Interviewer: The starting design is a 91-residue minibinder against a nucleotidyltransferase domain-containing protein from Bacillota.

The target sequence, possibly a single domain, is: MKFGISGDTLSIIISTLREFAEIKKASVFGSRALGNYKNGSDIDLVVFGPEVTTEIINLLSIKLNEELSLPYYFDVIHYETLDSKELKEHVDTFAKGFYP

The binder starts as: SENLRKAKEAAKKFLEMIELAIKDHGANHKLSESVARMYIDRFERIVNHIGIGDPALKEGIIAKGRELIQKAKTLSLQEVFDEFKVAAAKI

A model of the two together, with the target as the first chain:
């Protein structure tokens, strides 16, 4: 069990990411990467890809948060367009890759 | 009918959600208040996304899901799954 979620849950996330060819990699960050999460903690995802657009992030967010039966809130960010130096440093230091 | 098909889809989504929760936390797990509130919100969003055209049918499904998720604070996830499966068979 990685990130406090089952392999079945992780497999559904991976299958959903695979629907978007523009997404080349993905990592978990935040509390679930650090190991200090609670059962109700968000799943914080960073996706990588120079061609990932705001529309792709929005569509992925809708799939994860509204269409699928996953009992979690997801926060999705795009690495290449991050403005926050602090958030980018957190991702660089602590994010854990799980996709491809 | 289309509303019936969508109602069956909503019921399937509820059962899938609890099944994933069982895999993540165990069949004997019980939800905290804050996690139960999250599950209710998640289920409402799922049902709204499906787009059941009959408001009474939609509200009934949401209300049943809310009731059973609230019970998951005192019943196990497996017991909640089993109870909803019985209710869903009546659709």
């Amino acid at each position: 069990m990685k990130f406090g979620i089952s392999g079945d849950t992780l497999s559904i996330i991976i299958s959903t990411l695979r629907e978007f060819a523009e997404i080349k990699k993905a990592s978990v960050f935040g509390s679930r990467a650090l190991g200090n999460y609670k059962n109700g903690s968000d799943i914080d995802l960073v996706v990588f890809g120079p061609e990932v657009t705001t529309e792709i992030i929005n569509l992925l967010s809708i799939k994860l948060n509204e269409e699928l039966s996953l009992p979690y809130y997801f926060d999705v960010i795009h690495y290449e367009t991050l403005d926050s130096k602090e958030l980018k440093e957190h991702v660089d230091t602590f994010a854990k890759g799980f996709y491809p | 009918s289309e509303n019936l098909r969508k109602a069956k889809e909503a019921a399937k989504k509820f059962l899938e959600m609890i099944e994933l929760a069982i895999k993540d936390h165990g069949a004997n797990h019980k939800l905290s208040e804050s996690v139960a509130r999250m599950y209710i919100d998640r289920f409402e969003r799922i049902v709204n996304h499906i787009g059941i055209g009959d408001p009474a049918l939609k509200e009934g499904i949401i209300a049943k899901g809310r009731e059973l998720i609230q019970k998951a604070k005192t019943l196990s996830l497996q017991e909640v799954f089993d109870e909803f499966k019985v209710a869903a068979a009546k659709i």

How does it sit?

Designer: It lies against the target with two helices. On binder helix 1, Lys13, Glu16 and Met17 meet the target stretch from Glu67 to Pro71. Further along, binder Lys23 forms a salt bridge with target Asp8, and binder Asp24 hydrogen-bonds to target Ser6, Thr9 and Tyr72. On helix 2, binder Met38 and Asp41 rest against target Tyr73, while binder Arg42 bonds to the target backbone where a helix runs into a loop. Every binding verdict here, like every structure, is computed rather than measured.

Interviewer: Would ordering Lys23→Tyr/His49→Tyr give me a better binder?

Designer: No, the prediction is a far worse one. The mutant gives up the charge that pairs with target Asp8, along with a histidine that lies against target Glu66 and hydrogen-bonds to Glu67. It has no reliable modelled placement, so I can't say what the tyrosines do or which is responsible. The start remains our baseline.

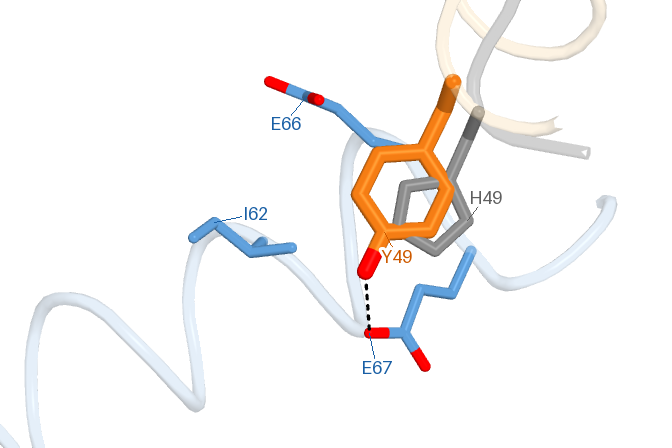
His49→Tyr is shown near target Ile62, Glu66 and Glu67, with the old side chain gray, the new one orange and target residues blue. Throughout, dashed lines are the polar contacts of just the one model drawn; the description keeps to bonds found in a majority of the models.

Interviewer: Is Lys23→Leu/His49→Arg a gain-of-affinity pair?

Designer: No, predicted affinity drops sharply. Arginine might seem suited to the target's Glu66 and Glu67, but a complementary charge helps only if the geometry allows it. Leucine, meanwhile, cannot keep the salt bridge to target Asp8. The pose is too uncertain to separate these effects.

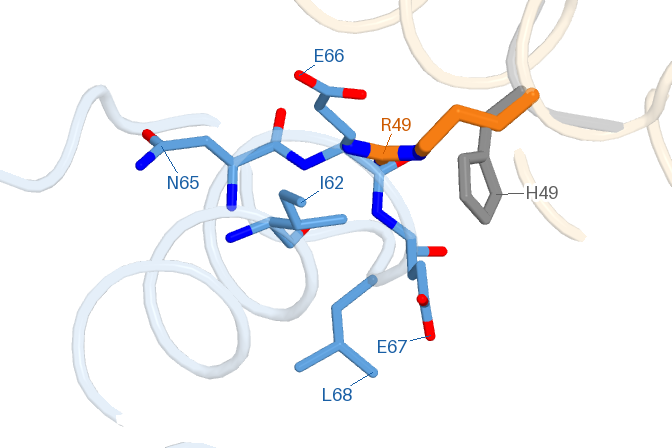
His49→Arg is overlaid on the earlier design's pose, near target Asn65, Glu66 and Glu67.

Interviewer: Is Lys12→Arg/His29→Tyr something I'd regret ordering?

Designer: No, modelled binding improves greatly. In the binder's loop, His29 only grazes target Asn39, whereas tyrosine settles against it, plausibly because the larger ring reaches further. Binder position 12 makes no lasting target contact with either side chain. That points toward the tyrosine, but the substitutions arrive together, so neither gets sole credit. Both go into the baseline.

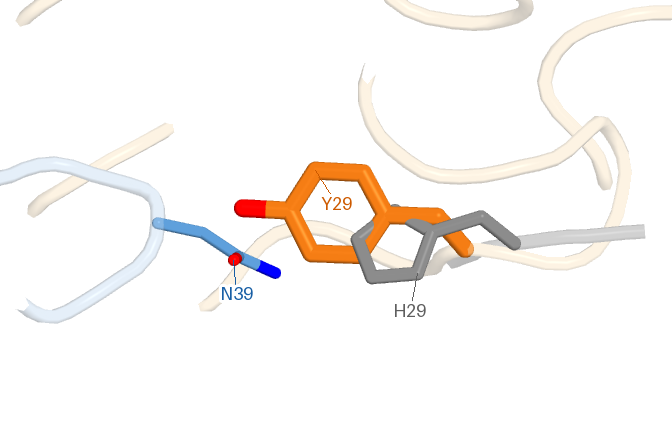
His29→Tyr is shown beside target Asn39.

Interviewer: Is Lys23→Thr/Asp41→Leu bad news for binding?

Designer: Yes, very bad news in the prediction. Threonine cannot form the salt bridge to target Asp8, and leucine cannot replace the hydrogen bond from binder Asp41 to target Tyr73. Removing a polar link from each helix may be too much, though there is no trustworthy pose to confirm it.

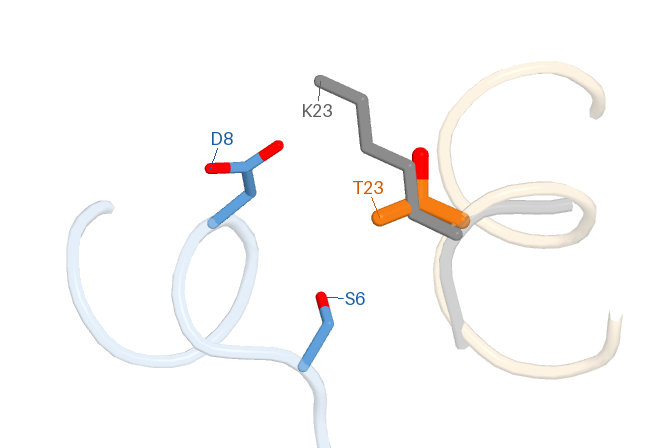
Lys23→Thr is shown with target Ser6 and Asp8.

Interviewer: Would Lys23→Leu/Tyr29→Asp bind better than what I have now?

Designer: No, it is expected to bind far worse. Besides giving up the charge facing target Asp8, it swaps the ring against target Asn39 for a short carboxylate, which offers less surface and is costly to shield from water. That is only chemical reasoning, since this mutant's placement is uncertain.

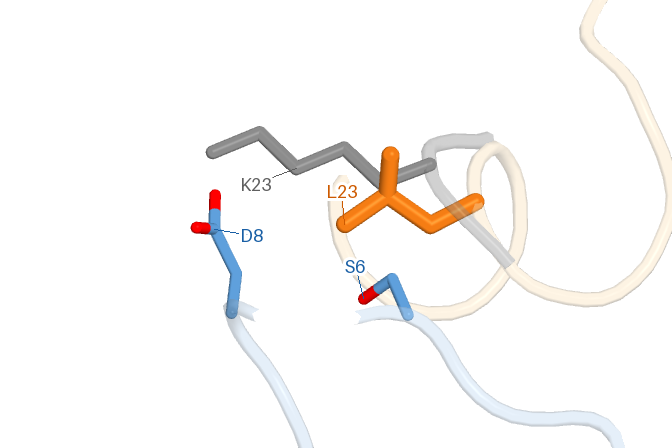
Lys23→Leu is superimposed on the earlier design's pose, beside target Ser6 and Asp8.

Interviewer: Does Lys23→Leu/Ile46→Leu gain affinity?

Designer: No, computed affinity is about unchanged, so the baseline stays. Binder Leu23 still touches target Asp8, without the salt bridge. On helix 2, Ile46 only brushes the target, while Leu46 rests on its Glu67, Leu68 and Ser69. Binder His25 also gains a hydrogen bond to target Asn39. The salt bridge looks dispensable here, which casts suspicion on the earlier partners of Lys23→Leu, unless Leu46 is compensating.

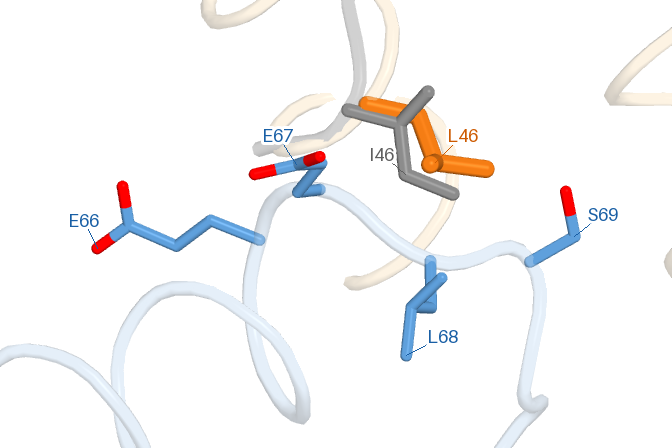
Ile46→Leu is shown against target Glu66, Glu67, Leu68 and Ser69.

Interviewer: Would I regret ordering Arg45→Asn/Ile46→Arg?

Designer: Probably; predicted binding gets much worse. Binder position 45 skims target Glu66 either way, and the new Arg46 hydrogen-bonds to the backbone of target Glu67. But binder Arg42 loses its bonds to the backbone of target Leu64 and Leu68, and the backbone of binder Lys13 lets go of target Ser69. The pair seems to buy its new bond by disturbing an established network.

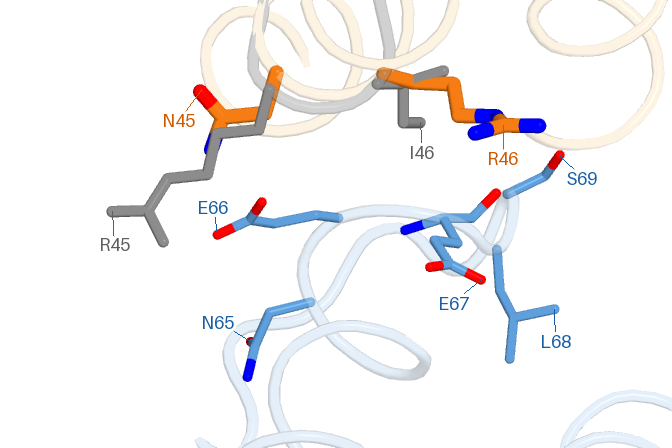
Arg45→Asn/Ile46→Arg is shown along the target stretch from Asn65 to Ser69.

Interviewer: Does Lys13→Arg/Tyr29→Asn spell trouble for binding?

Designer: Yes, the modelled loss is large. Binder Lys13 donates a hydrogen bond to the backbone of target Glu67, and arginine's broad tip may not fit as lysine's does. Asparagine also removes the ring against target Asn39. No dependable pose emerges, and either substitution could be the cause.

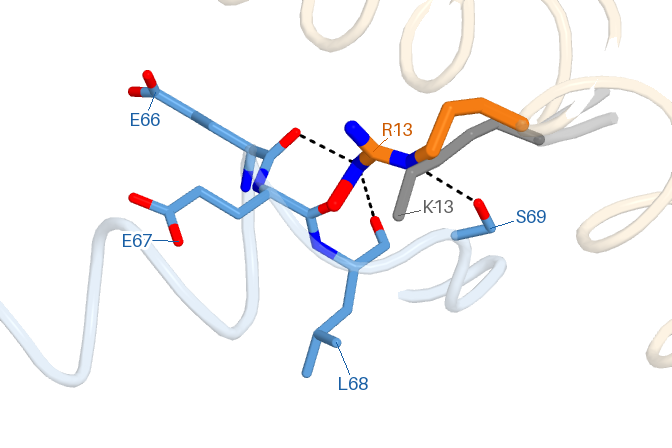
Lys13→Arg is shown near target Glu66, Glu67, Leu68 and Ser69.

Interviewer: Would Asp24→Val alone give me a better binder?

Designer: No, a far worse one by prediction, with no settled placement. Binder Asp24 lies against target Ile5 and hydrogen-bonds to the backbone of Ser6 and the side chains of Ser6, Thr9 and Tyr72. Such a cluster of donors suits a carboxylate. Valine's side chain accepts no hydrogen bonds, so it probably leaves them unsatisfied.

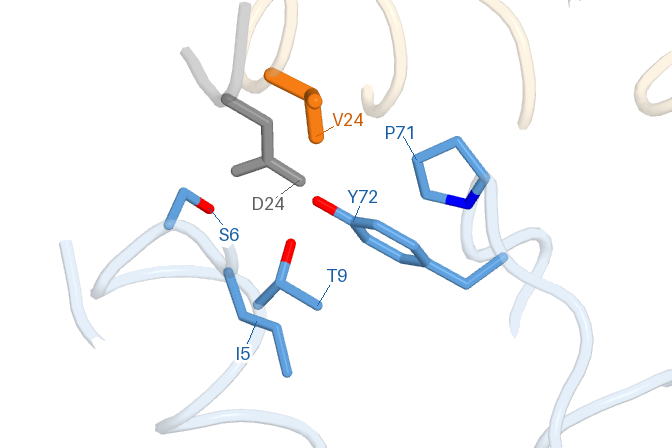
Asp24→Val is shown among target Ile5, Ser6, Thr9, Pro71 and Tyr72.

Interviewer: Is Arg42→Lys a gain-of-affinity substitution?

Designer: Yes, predicted affinity improves. In the baseline, binder Arg42 bonds to the backbone of target Leu64, Asn65, Leu68, Leu70 and Tyr72. Lysine keeps all but the Leu68 bond, stays against target Tyr73, and shifts its other packing from Asn65 to Tyr72. Its compact charged tip may fit better among the carbonyls at the end of the target helix, though the contacts alone don't establish that. Lys42 joins the baseline.

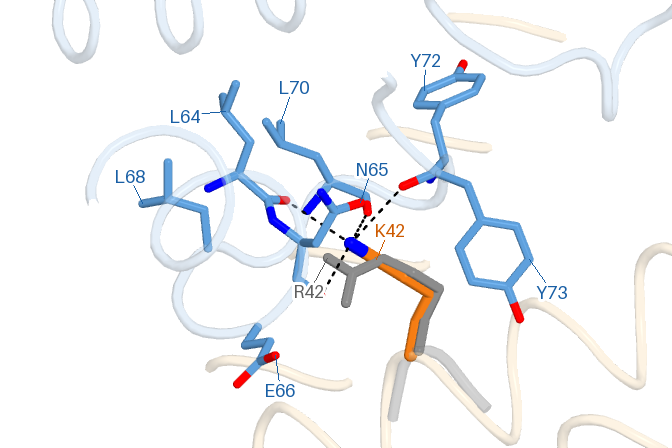
Arg42→Lys is shown with target Leu64, Asn65, Leu68, Leu70, Tyr72 and Tyr73.

Interviewer: Is Ile46→Leu by itself an order I'd regret?

Designer: Not really; computed binding is about the same. Leucine again turns glancing contact into packing against target Glu67, Leu68 and Ser69, but closer contact there apparently adds little. It also makes Leu46 less likely to have masked a large cost of Lys23→Leu earlier. The baseline keeps Ile46.

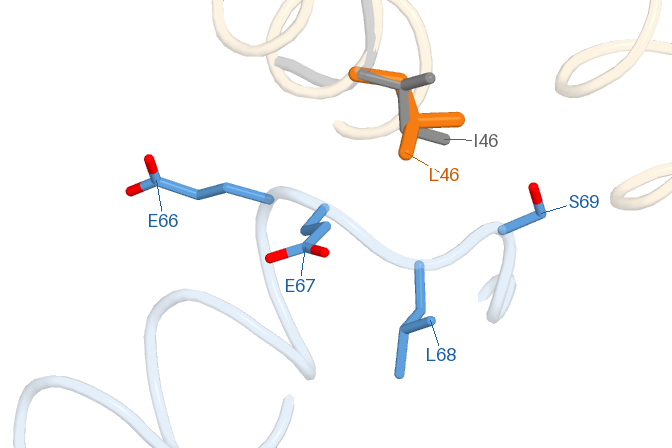
Ile46→Leu is shown beside the target segment from Glu66 to Ser69.

Interviewer: Is His25→Phe bad news for the interface?

Designer: Yes, binding is predicted to weaken. In this baseline, His25 on binder helix 1 hydrogen-bonds to target Asn39 and Tyr72. Phenylalanine still touches Asn39 but has no ring nitrogens to make those bonds, and binder Tyr29 loses its contact with that asparagine too. Extra packing by binder Leu20 and Asp24 doesn't make up the difference, suggesting that the ring's polarity matters.

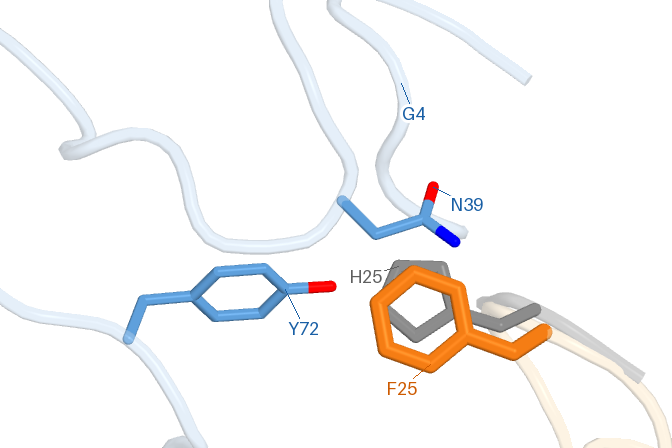
His25→Phe is shown with target Gly4, Asn39 and Tyr72.

Interviewer: Would ordering Tyr29→Phe get me a better binder?

Designer: No, an equivalent one, as modelled. Phenylalanine leans on target Asn39 as tyrosine does, so the ring appears to matter more than the hydroxyl. Binder His25 loses its bond to target Tyr72 without evident cost, so that bond alone probably doesn't explain the previous result. Tyr29 stays.

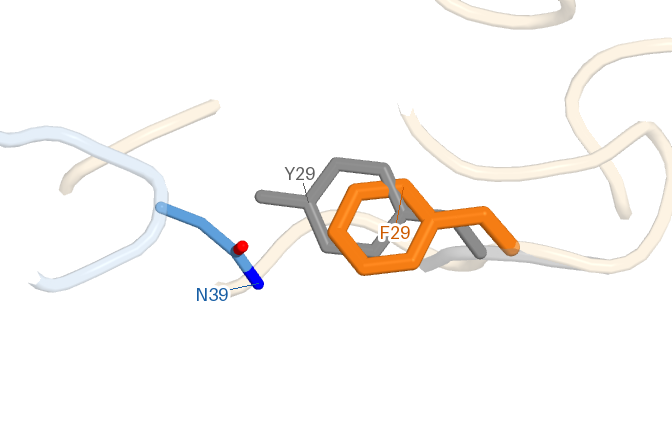
Tyr29→Phe is shown next to target Asn39.

Interviewer: Does Lys23→Met/Asp24→Met raise affinity?

Designer: No, it greatly reduces predicted affinity and leaves the pose unresolved. Methionines can supply neither the salt bridge to target Asp8 nor aspartate's bonds to target Ser6, Thr9 and Tyr72. Given the valine mutant, I suspect the loss of binder Asp24, although this pair doesn't isolate it.

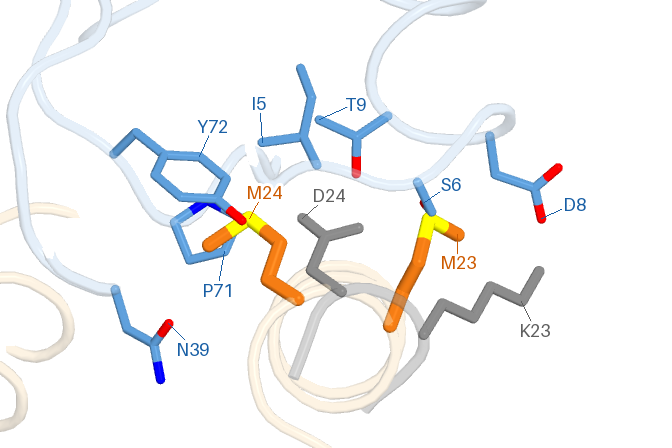
Lys23→Met/Asp24→Met is laid over the earlier design's pose, near target Ser6, Asp8, Thr9 and Tyr72.

Interviewer: Would I be sorry to order Lys42→Ser/Ile46→Met?

Designer: Probably; binding is expected to be far worse. Binder Ser42 touches target Pro71 but makes none of lysine's backbone bonds, presumably because it is too short. Met46 rests on target Ser69, while binder Lys13 and Met17 lose their contacts with that serine. New contacts around target Asn39 and Gly40 don't compensate. Losing the lysine is the likelier cause, but methionine may contribute.

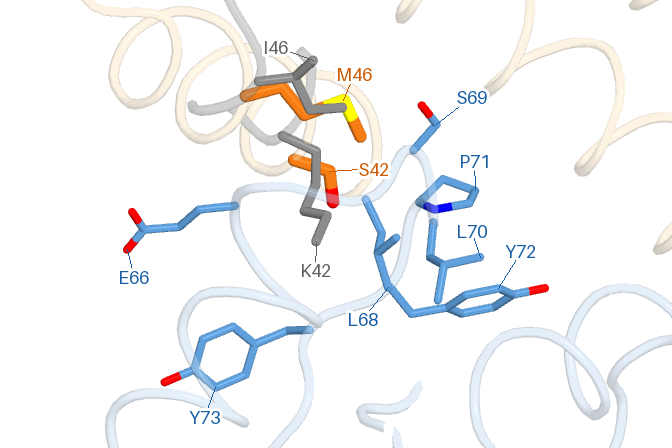
Lys42→Ser/Ile46→Met is shown with target Glu66 and the stretch from Leu68 to Tyr73.

Interviewer: Is Met38→Leu bad news for binding?

Designer: No, the prediction is neither good nor bad. Leucine preserves methionine's packing against target Tyr72 and Tyr73 and adds target Gly40. Binder Tyr29 gains a hydrogen bond to target Asn39, and binder Lys42 meets target Pro71, with no net benefit. Either hydrophobic side chain seems able to cover these tyrosines, and Met38 is retained.

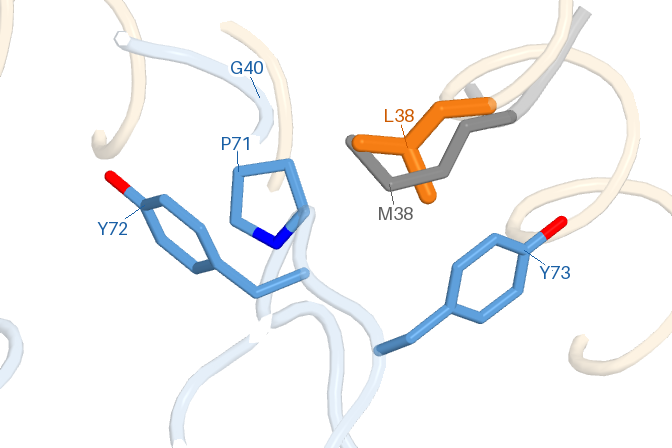
Met38→Leu is shown among target Gly40, Pro71, Tyr72 and Tyr73.

Interviewer: Would Met17→Leu improve on the binder I have?

Designer: No, it is predicted to bind worse. Both side chains lie on target Ser69 and Pro71, but with leucine the neighboring binder Glu16 loses its hydrogen bond to Ser69. Binder Leu20, Asp24 and Ile46 pick up some packing, apparently not enough. Branched leucine may seat the target loop a little differently from flexible methionine.

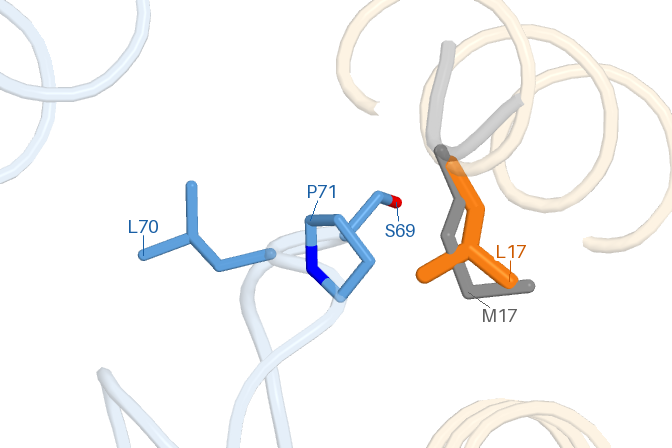
Met17→Leu is shown against target Ser69, Leu70 and Pro71.

Interviewer: Is there an affinity gain from Leu20→Ile/Ile46→Leu?

Designer: No, modelled affinity is essentially unchanged. On binder helix 1, Leu20 touches target Ile12, whereas isoleucine contacts target Ser69, Leu70 and Pro71. Binder Leu46 makes the same contacts as before. Position 20 appears to trade one largely hydrophobic contact patch for a comparable one, and neither substitution is carried forward.

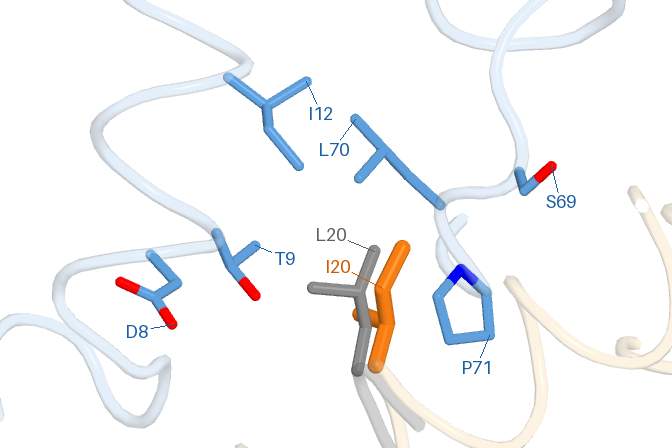
Leu20→Ile is shown with target Ile12, Ser69, Leu70 and Pro71.

Interviewer: Is Lys13→Thr something I'd regret, binding-wise?

Designer: Probably; computed binding falls steeply. Binder Lys13 reaches the backbone of target Glu67 with its side chain and bonds to target Ser69 through its own backbone. Threonine is short, uncharged and less comfortable in a helix, so it could compromise both. The mutant cannot be placed reliably enough to tell.

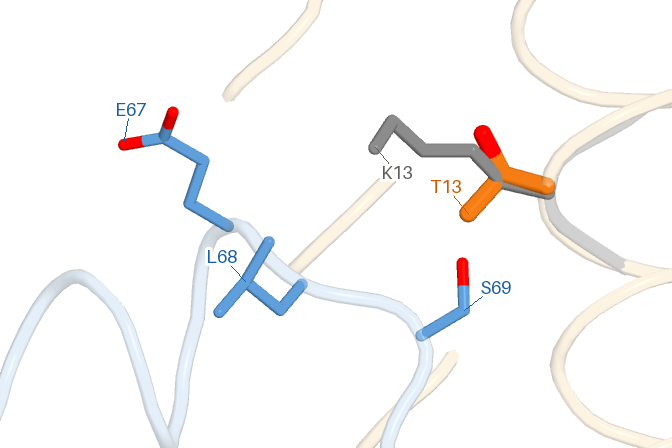
Lys13→Thr is overlaid on the earlier design's pose, beside target Glu67, Leu68 and Ser69.

Interviewer: Which design ranks highest overall?

Designer: The one carrying Lys12→Arg/His29→Tyr/Arg42→Lys. It is predicted to bind far better than the start, and its interface is modelled with confidence.

Its sequence is: SENLRKAKEAARKFLEMIELAIKDHGANYKLSESVARMYIDKFERIVNHIGIGDPALKEGIIAKGRELIQKAKTLSLQEVFDEFKVAAAKI

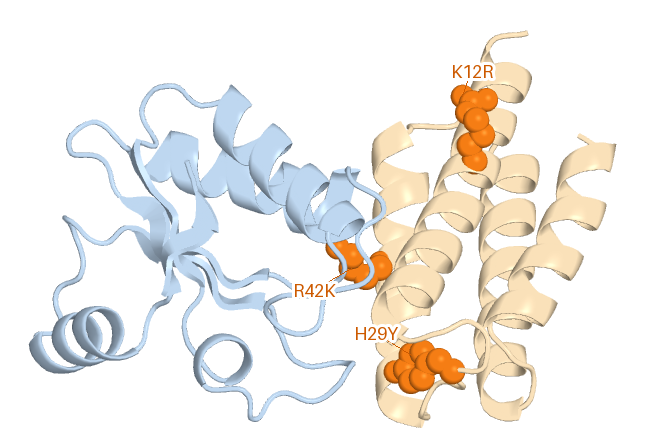
The whole final complex is shown with the target pale blue, the binder pale orange and the side chains that differ from the start as orange spheres.

Interviewer: What does this target want from a binder?

Designer: The predictions favor well-placed polar groups around the target's loops. On the binder, that means aspartate at 24 for target Ser6, Thr9 and Tyr72, lysine at 13 for the backbone of target Glu67, and lysine in preference to arginine at 42 for the target carbonyls between Leu64 and Tyr72. Beside target Asn39, they favor histidine at binder position 25 and a tyrosine or phenylalanine ring at 29. Over target Ser69 and Pro71, they prefer methionine to leucine at 17.

Binder positions 20, 38 and 46 tolerate conservative hydrophobic swaps, though the added contacts bring no predicted gain, and 23 can do without its salt bridge in at least one setting. Binder Asp41, Arg45 and His49 change only in pairs that fare badly, so keeping them is prudent, with their individual worth unresolved. The predictions argue against hydrophobic replacements at 24 or 25, short side chains at 13, 29 or 42, and new contacts that come at the expense of the bonds to the target's backbone.